User: The target is the FeS cluster biogenesis domain-containing protein from Fictibacillus.

Target sequence: MNIKWSGKAREAVNEWLDKKDGVLKLKYDTEGCGCLVSGISALWLVPEPEENDVLAEGADPEIYYDKTTAVFFDENLLIDTNTSGSFVLKSESQILNSRMKLFSSAQ

Starting nanobody, numbered sequentially along the chain: QVQLVESGGGLVQAGGSLRLSCAASRRISSSLPMAWFRQAPGKEREFVAKIKGSGSSTTYGDSVKGRFTISRDKGKNTVYLQMDSLKPEDTAVYYCAASRIVSAGTSPDEYDYWGQGTQVTVSS

Co-folded model of the target and the binder:
Amino acid sequence: MNIKWSGKAREAVNEWLDKKDGVLKLKYDTEGCGCLVSGISALWLVPEPEENDVLAEGADPEIYYDKTTAVFFDENLLIDTNTSGSFVLKSESQILNSRMKLFSSAQ
Amino acid sequence: QVQLVESGGGLVQAGGSLRLSCAASRRISSSLPMAWFRQAPGKEREFVAKIKGSGSSTTYGDSVKGRFTISRDKGKNTVYLQMDSLKPEDTAVYYCAASRIVSAGTSPDEYDYWGQGTQVTVSS
Repeated sequence: MNIKWSGKAREAVNEWLDKKDGVLKLKYDTEGCGCLVSGISALWLVPEPEENDVLAEGADPEIYYDKTTAVFFDENLLIDTNTSGSFVLKSESQILNSRMKLFSSAQ
Repeated sequence: QVQLVESGGGLVQAGGSLRLSCAASRRISSSLPMAWFRQAPGKEREFVAKIKGSGSSTTYGDSVKGRFTISRDKGKNTVYLQMDSLKPEDTAVYYCAASRIVSAGTSPDEYDYWGQGTQVTVSS
């Protein structure tokens, strides 16, 4: 899976990451909706990658994703910002999340 | 995106030692495996050694265990293969590889980035 940052998104995430430790992970998160078949993409800062994780191609800063949930995304992704400063996850054909949140894991 | 360049190959007598180096064009996360493979003429690529973490997780092929040592520098840009007690059957092209898969094992198919190889020839 290839993931790119837009210029504005890259600046925003690097500012947010300043003096923080960990790695970014793109998750398909069902916790916020309570639905097993429907979920929400989100970025998480986690201490380290997990066993099922794969490093996405193209992203700087680097993004990991869980290969077992990769089916819920597309092969080529762009992370952009909207006018409110939130992250937007896009594919070539559609917006996958227009207000993608960035979480910091306590663990 | 990552380029790997091997060095340190050459001709050595049986019982001798060589140290191979693999330089990465950029820093590679310690959570991602790096490995050495080798290929003798007419044979498939054979797993030699894998390193993950800061050097706390290493795996060796049965034919080299106890003779070869994989290590990595603190900057995580360079991986080494110390080869001791070399035998003629160790003669091969040695390849450095890196994976994007955290759980990559001993299969070449799990590795995404490859060097061009360095020749090791062990004479009897």

All structures and binding effects here are predicted from modelled interfaces, not measured.

Does R100S make the nanobody stick better to the target?

Expert: No, predicted binding is far worse. R100, in the binder's CDR3, lies against target V54, L55 and E57, hydrogen bonding to the L55 backbone and forming a salt bridge with E57. Serine is probably too short to cover that stretch, and the variant finds no reliable binding position.

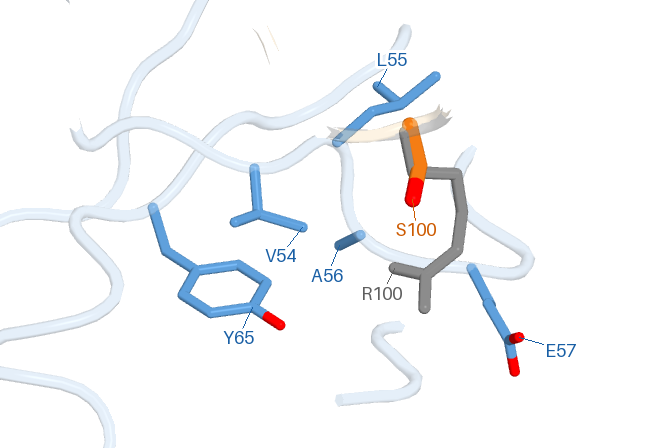
R100S near target V54, L55 and E57, with the old side chain gray, the new one orange and target residues blue. The close-ups each come from a single predicted structure, whose polar contacts are dashed; the discussion ignores those that don't recur across predictions.

User: L32Y with Y113H: keep or toss, binding-wise?

Expert: Toss; modelled binding worsens sharply. The binder's L32, in CDR1, rests on target L55, while its Y113, in CDR3, only grazes target E57. No convincing complex emerges, and this candidate cannot separate the two mutations.

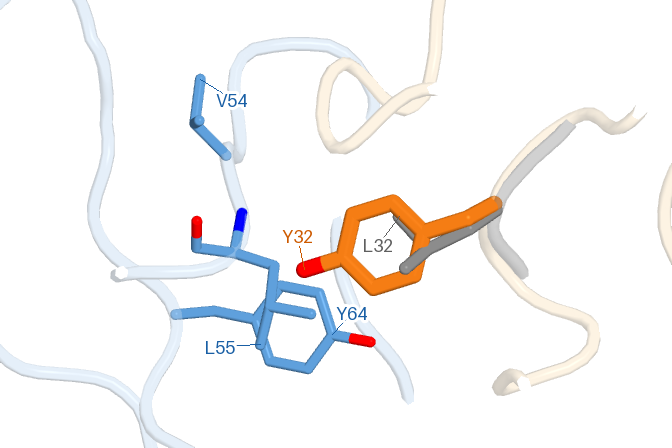
L32Y laid onto the earlier design's pose, beside target V54, L55 and Y64.

User: Does S29T with R100P weaken or strengthen the grip?

Expert: It weakens the predicted grip greatly, leaving the docking uncertain. The binder's S29, in CDR1, hydrogen bonds to target Y64. Threonine keeps a hydroxyl, but proline lacks a backbone NH and could disrupt the main-chain pairing of R100 with target L55. Either mutation may contribute.

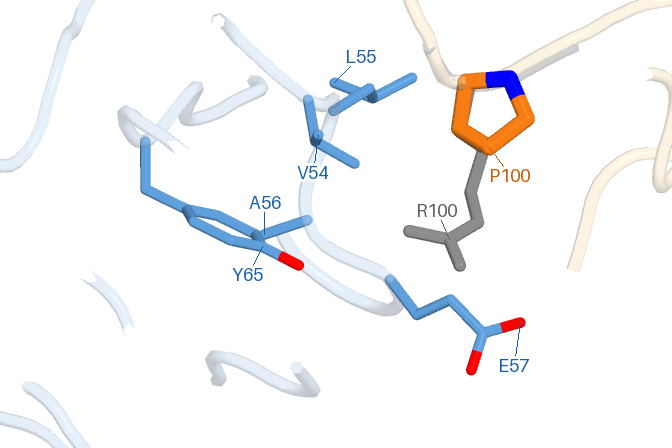
R100P beside target V54, L55 and E57.

User: Is R100Y with V102W deleterious to binding?

Expert: Yes, severely so in the prediction. The binder's V102, also in CDR3, nestles against target E50, E51 and D53 and pairs backbones with D53. Two bulky rings may crowd this closely fitted loop, though there is no trustworthy arrangement to inspect.

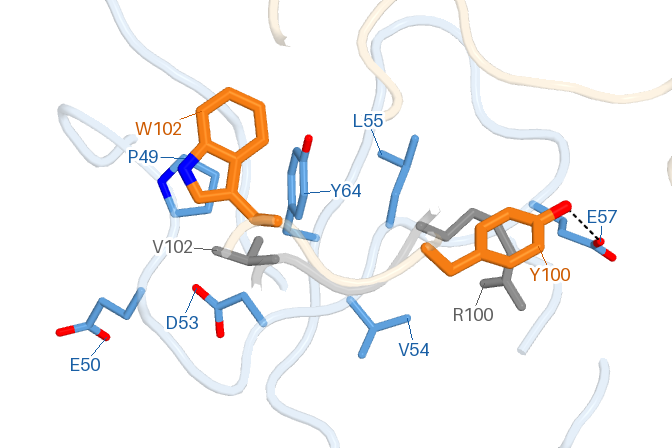
R100Y and V102W with target E50, D53, V54, L55 and E57.

User: Would S103G with S107N tighten or loosen the grip?

Expert: Tighten it, by prediction, so this becomes the current lead. In CDR3, S103 touches target E51 and hydrogen bonds to its backbone, whereas G103 bonds to it main chain to main chain. The binder's K52, in CDR2, gains a salt bridge to E51, while R100 loses its bridge to target E57. Position 107 makes no lasting contact either way, so glycine is the likelier cause, though it is not isolated.

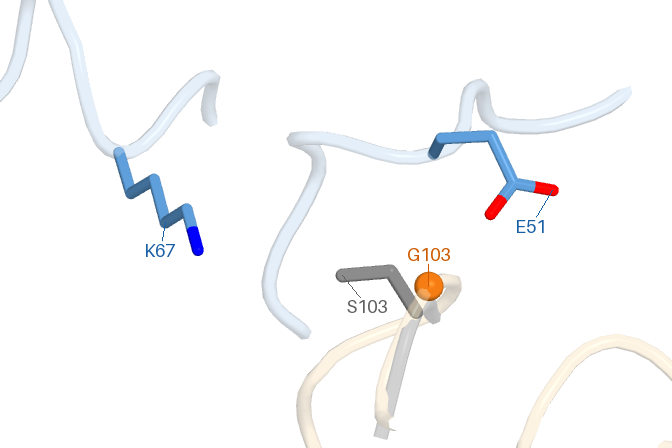
S103G near target E51 and K67.

User: Does the G103N variant enhance binding?

Expert: No, it reduces computed binding. Asparagine keeps the backbone bond to target E51 and adds hydrogen bonds to target E51, N52 and K67. The R100 salt bridge returns, but the binder's V102 loses a contact it has in the current lead, with target P49. A side chain here may shift the loop at a cost the extra bonds cannot repay.

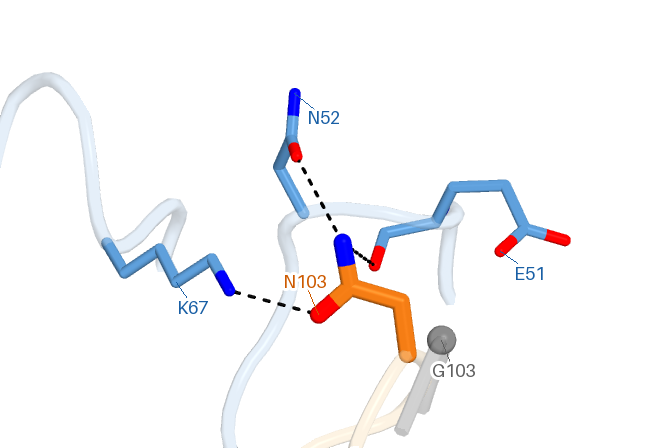
G103N among target E51, N52 and K67.

User: Does V102R make the binder stick better?

Expert: No, binding is expected to be much worse, with no dependable fit. In the current lead, V102 sits among target P49, E50, E51, D53 and Y64. The acidic neighbors might seem to invite arginine, but the site probably needs a compact nonpolar group.

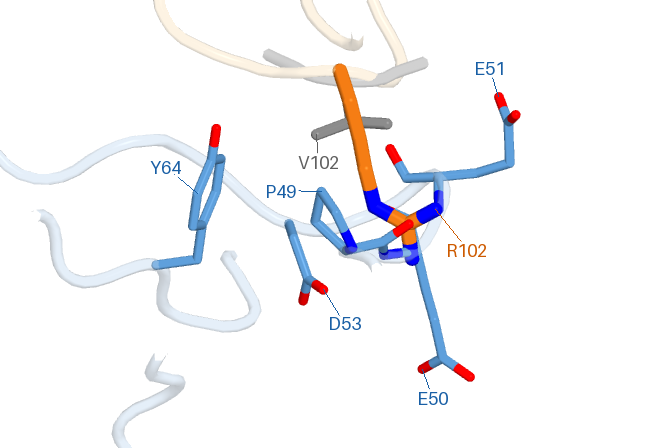
V102R laid onto the earlier design's pose, among target P49, E50, E51, D53 and Y64.

User: G103R: keep or toss?

Expert: Toss; predicted binding worsens. Arginine leans on target E51 and hydrogen bonds to target N52, but forms no salt bridge and gives up glycine's backbone bond to E51. Again, the loop seems to sit better without a side chain here.

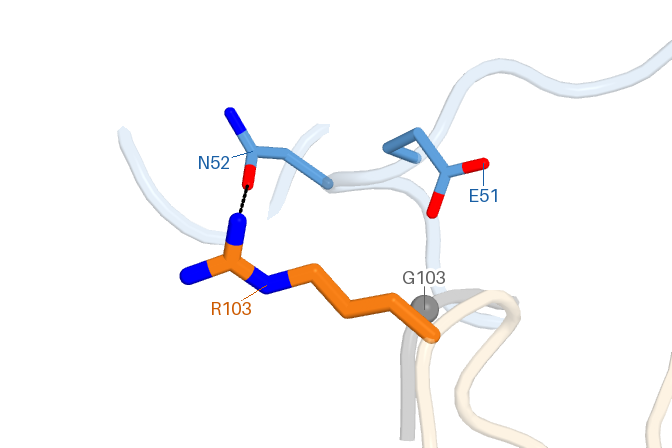
G103R beside target E51 and N52.

User: Does K52R with I101E weaken or strengthen the grip?

Expert: It weakens the modelled grip. In CDR3, E101 retains isoleucine's contact with target V54 and adds a salt bridge to target K67, and R100 regains its bridge to target E57. However, the binder's R52 fails to keep lysine's bridge to target E51. That loss may outweigh the gains, but neither mutation is tested alone.

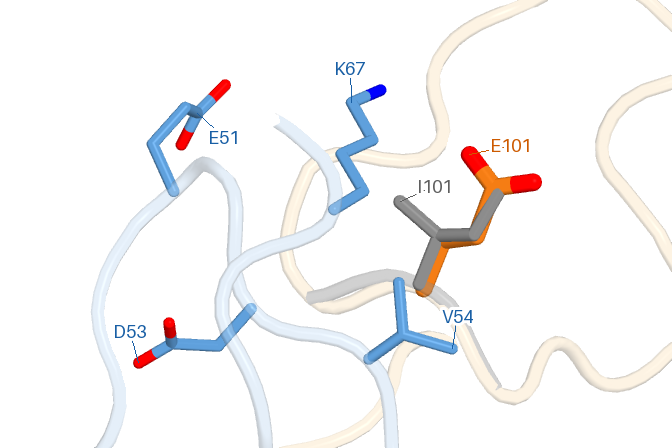
I101E near target V54 and K67.

User: Is S31H deleterious to binding?

Expert: No, it is predicted to be advantageous, and it joins S103G and S107N in the current lead. Serine at this CDR1 position touches only target P49, while histidine reaches target E48 as well. The ring plausibly covers more of that target loop.

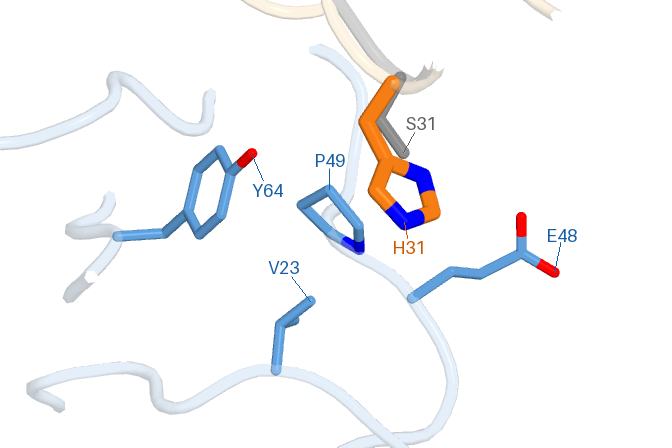
S31H beside target E48, P49 and Y64.

User: Would I101R tighten or loosen the grip?

Expert: Neither, according to the prediction, so the current lead stays. Arginine gives up isoleucine's contact with target V54 and brings a positive charge near target K67. Both look unfavorable, and the contacts do not explain why the mutation is tolerated.

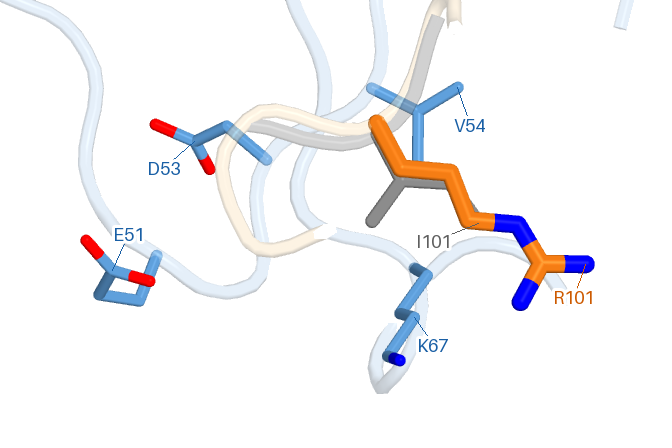
I101R near target V54 and K67.

User: Does L32Y on its own enhance binding?

Expert: No, it drastically reduces predicted binding, and no credible complex forms. The binder's leucine makes a nonpolar contact with target L55, where the larger, more polar tyrosine presumably cannot fit. This mutation could by itself account for the earlier result with Y113H.

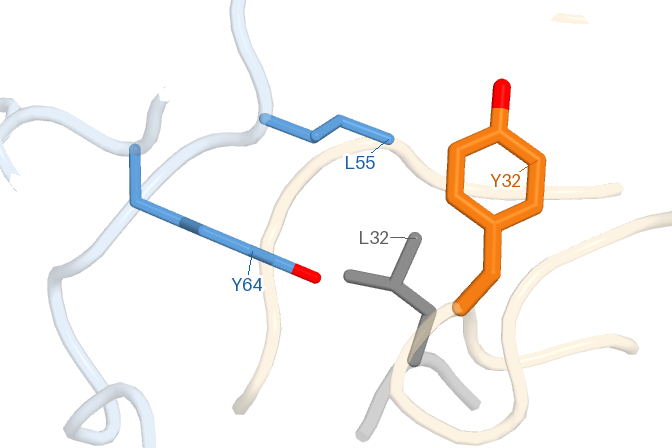
L32Y beside target L55 and Y64.

User: Does V102S make the binder stick better?

Expert: No, it makes computed binding worse. Serine keeps the backbone bond to target D53 and still touches target P49, but no longer packs against target E50, E51, D53 or Y64. The salt bridge from binder K52 also disappears. Serine seems to underfill the space valine occupies.

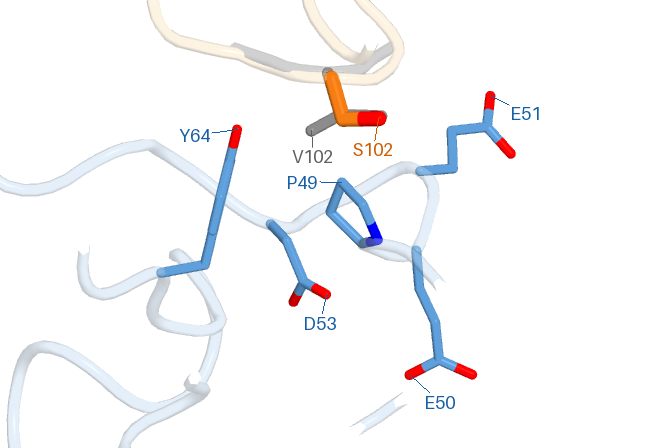
V102S among target P49, E50, E51, D53 and Y64.

User: R100W: keep or toss?

Expert: Toss; binding is predicted to worsen. Tryptophan preserves the main-chain pairing with target L55, lies against target L55 and E57, and hydrogen bonds to E57, as the backbone of binder Q1 now does too. It lacks arginine's contact with target V54 and second hydrogen bond to the L55 backbone, which may matter more.

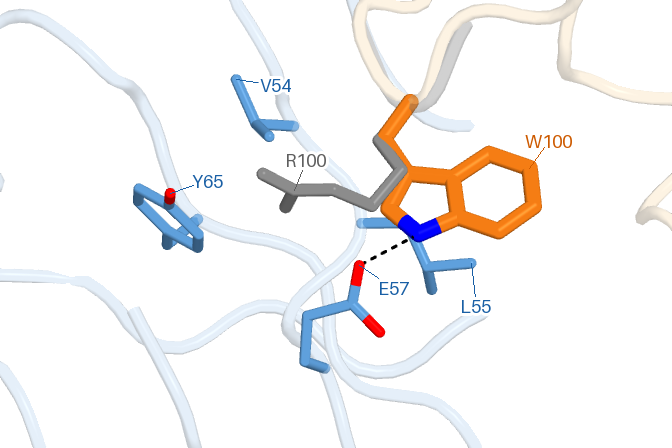
R100W beside target V54, L55 and E57.

User: Does R100Y alone weaken or strengthen the grip?

Expert: It weakens the expected grip. Like tryptophan, tyrosine pairs backbones with target L55 and touches target L55 and E57, but misses target V54 and the extra backbone bond. Arginine's value therefore seems to lie in its reach and hydrogen bonding, since the current lead has no salt bridge here.

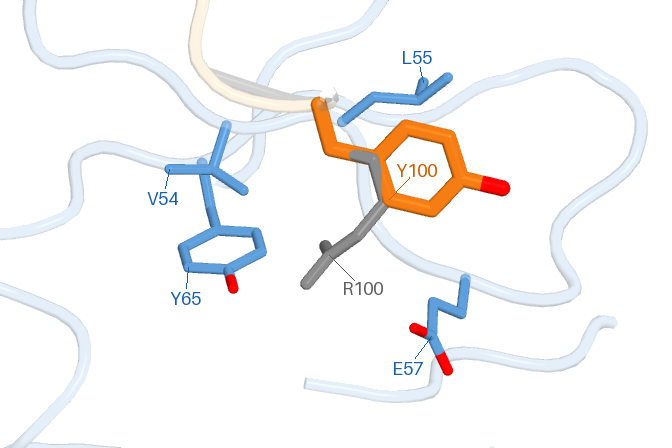
R100Y beside target V54, L55 and E57.

User: Is I101V with G103S deleterious?

Expert: Yes, the prediction is that it harms binding. V101 still touches target V54. Restoring S103 replaces the main-chain pairing with target E51 by serine's original contacts, and binder K52 loses its salt bridge. That fits a preference for glycine, although the smaller valine may share the blame.

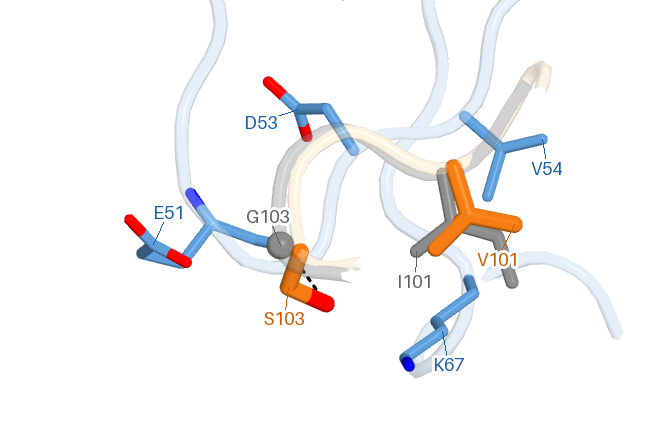
I101V and G103S with target E51, D53, V54 and K67.

User: Would G103N tighten or loosen the grip now that the binder carries H31?

Expert: Loosen it, and by a large predicted margin. Asparagine again bonds to target E51, N52 and K67, but this time the bridge between binder K52 and target E51 breaks. That may explain the steeper drop, and more hydrogen bonds evidently do not guarantee a better design.

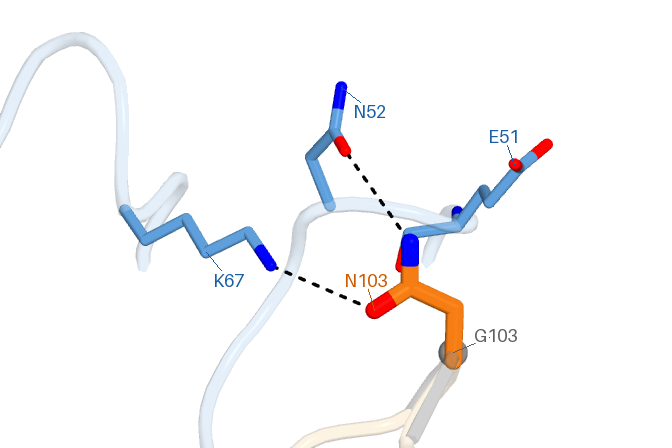
G103N among target E51, N52 and K67.

User: Does the V102H variant enhance binding?

Expert: No, modelled binding falls steeply. Histidine keeps the backbone bond to target D53, touches target P49 and E50, and hydrogen bonds to the P49 backbone. It loses valine's packing against target E51, D53 and Y64, and the binder's K52 bridge goes too. A polar ring appears to suit this site poorly.

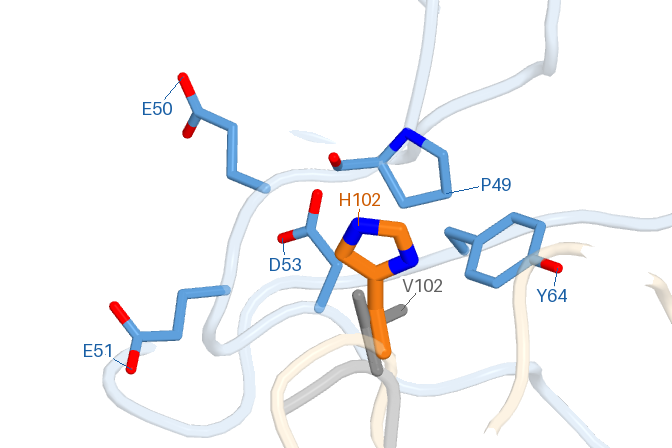
V102H among target P49, E50, E51, D53 and Y64.

User: Does I101L make the binder stick better?

Expert: Yes, it improves predicted binding and is carried into the current lead. Isoleucine touches only target V54, while leucine also reaches target N52 and K67. Branching farther from the backbone probably lets it spread across more surface without adding charge.

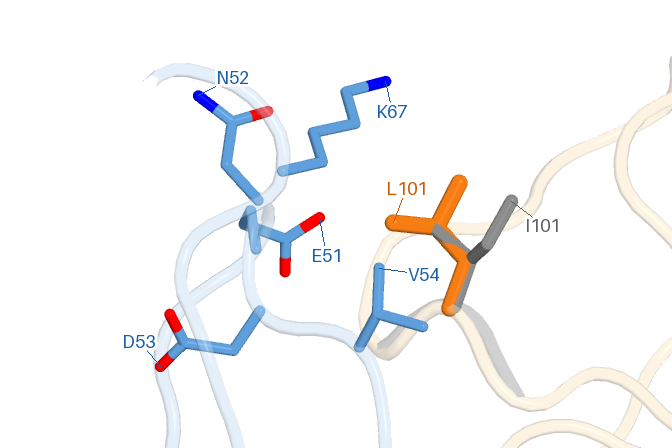
I101L among target N52, V54 and K67.

User: Which design is best overall, and what does this target want from a binder?

Expert: The best carries S31H, I101L, S103G and S107N. It has a confidently modelled interface and is predicted to bind far better than the starting nanobody.

Final sequence: QVQLVESGGGLVQAGGSLRLSCAASRRISSHLPMAWFRQAPGKEREFVAKIKGSGSSTTYGDSVKGRFTISRDKGKNTVYLQMDSLKPEDTAVYYCAASRLVGAGTNPDEYDYWGQGTQVTVSS

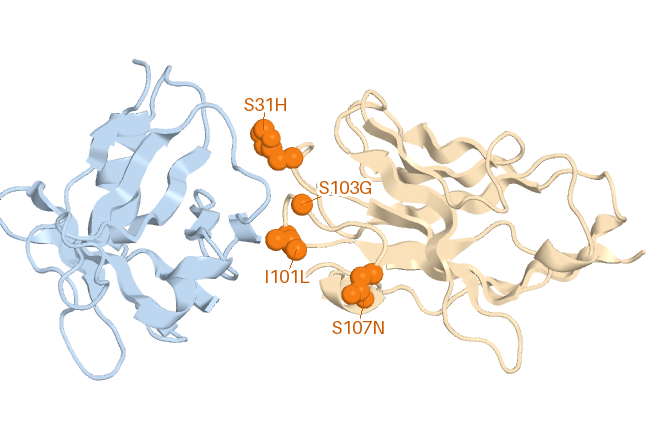
The final complex, with the target pale blue, the binder pale orange and side chains that differ from the start as orange spheres.

The predictions favor a CDR3 that runs along target E51 to L55, with binder positions 100, 102 and 103 pairing backbones with target L55, D53 and E51. They favor arginine at 100 for reach and hydrogen bonding, leucine at 101 for broad contact, compact nonpolar valine at 102, and glycine at 103. Around that loop, the preferred design has binder K52 bridging to target E51, H31 covering target E48 and P49, L32 against target L55, and S29 bonding to target Y64.

They disfavor tyrosine at binder position 32, short or aromatic replacements at 100, polar or bulky residues at 102, and the side chains tried at 103. Extra polar contacts are not expected to help when they come at the expense of this close fit.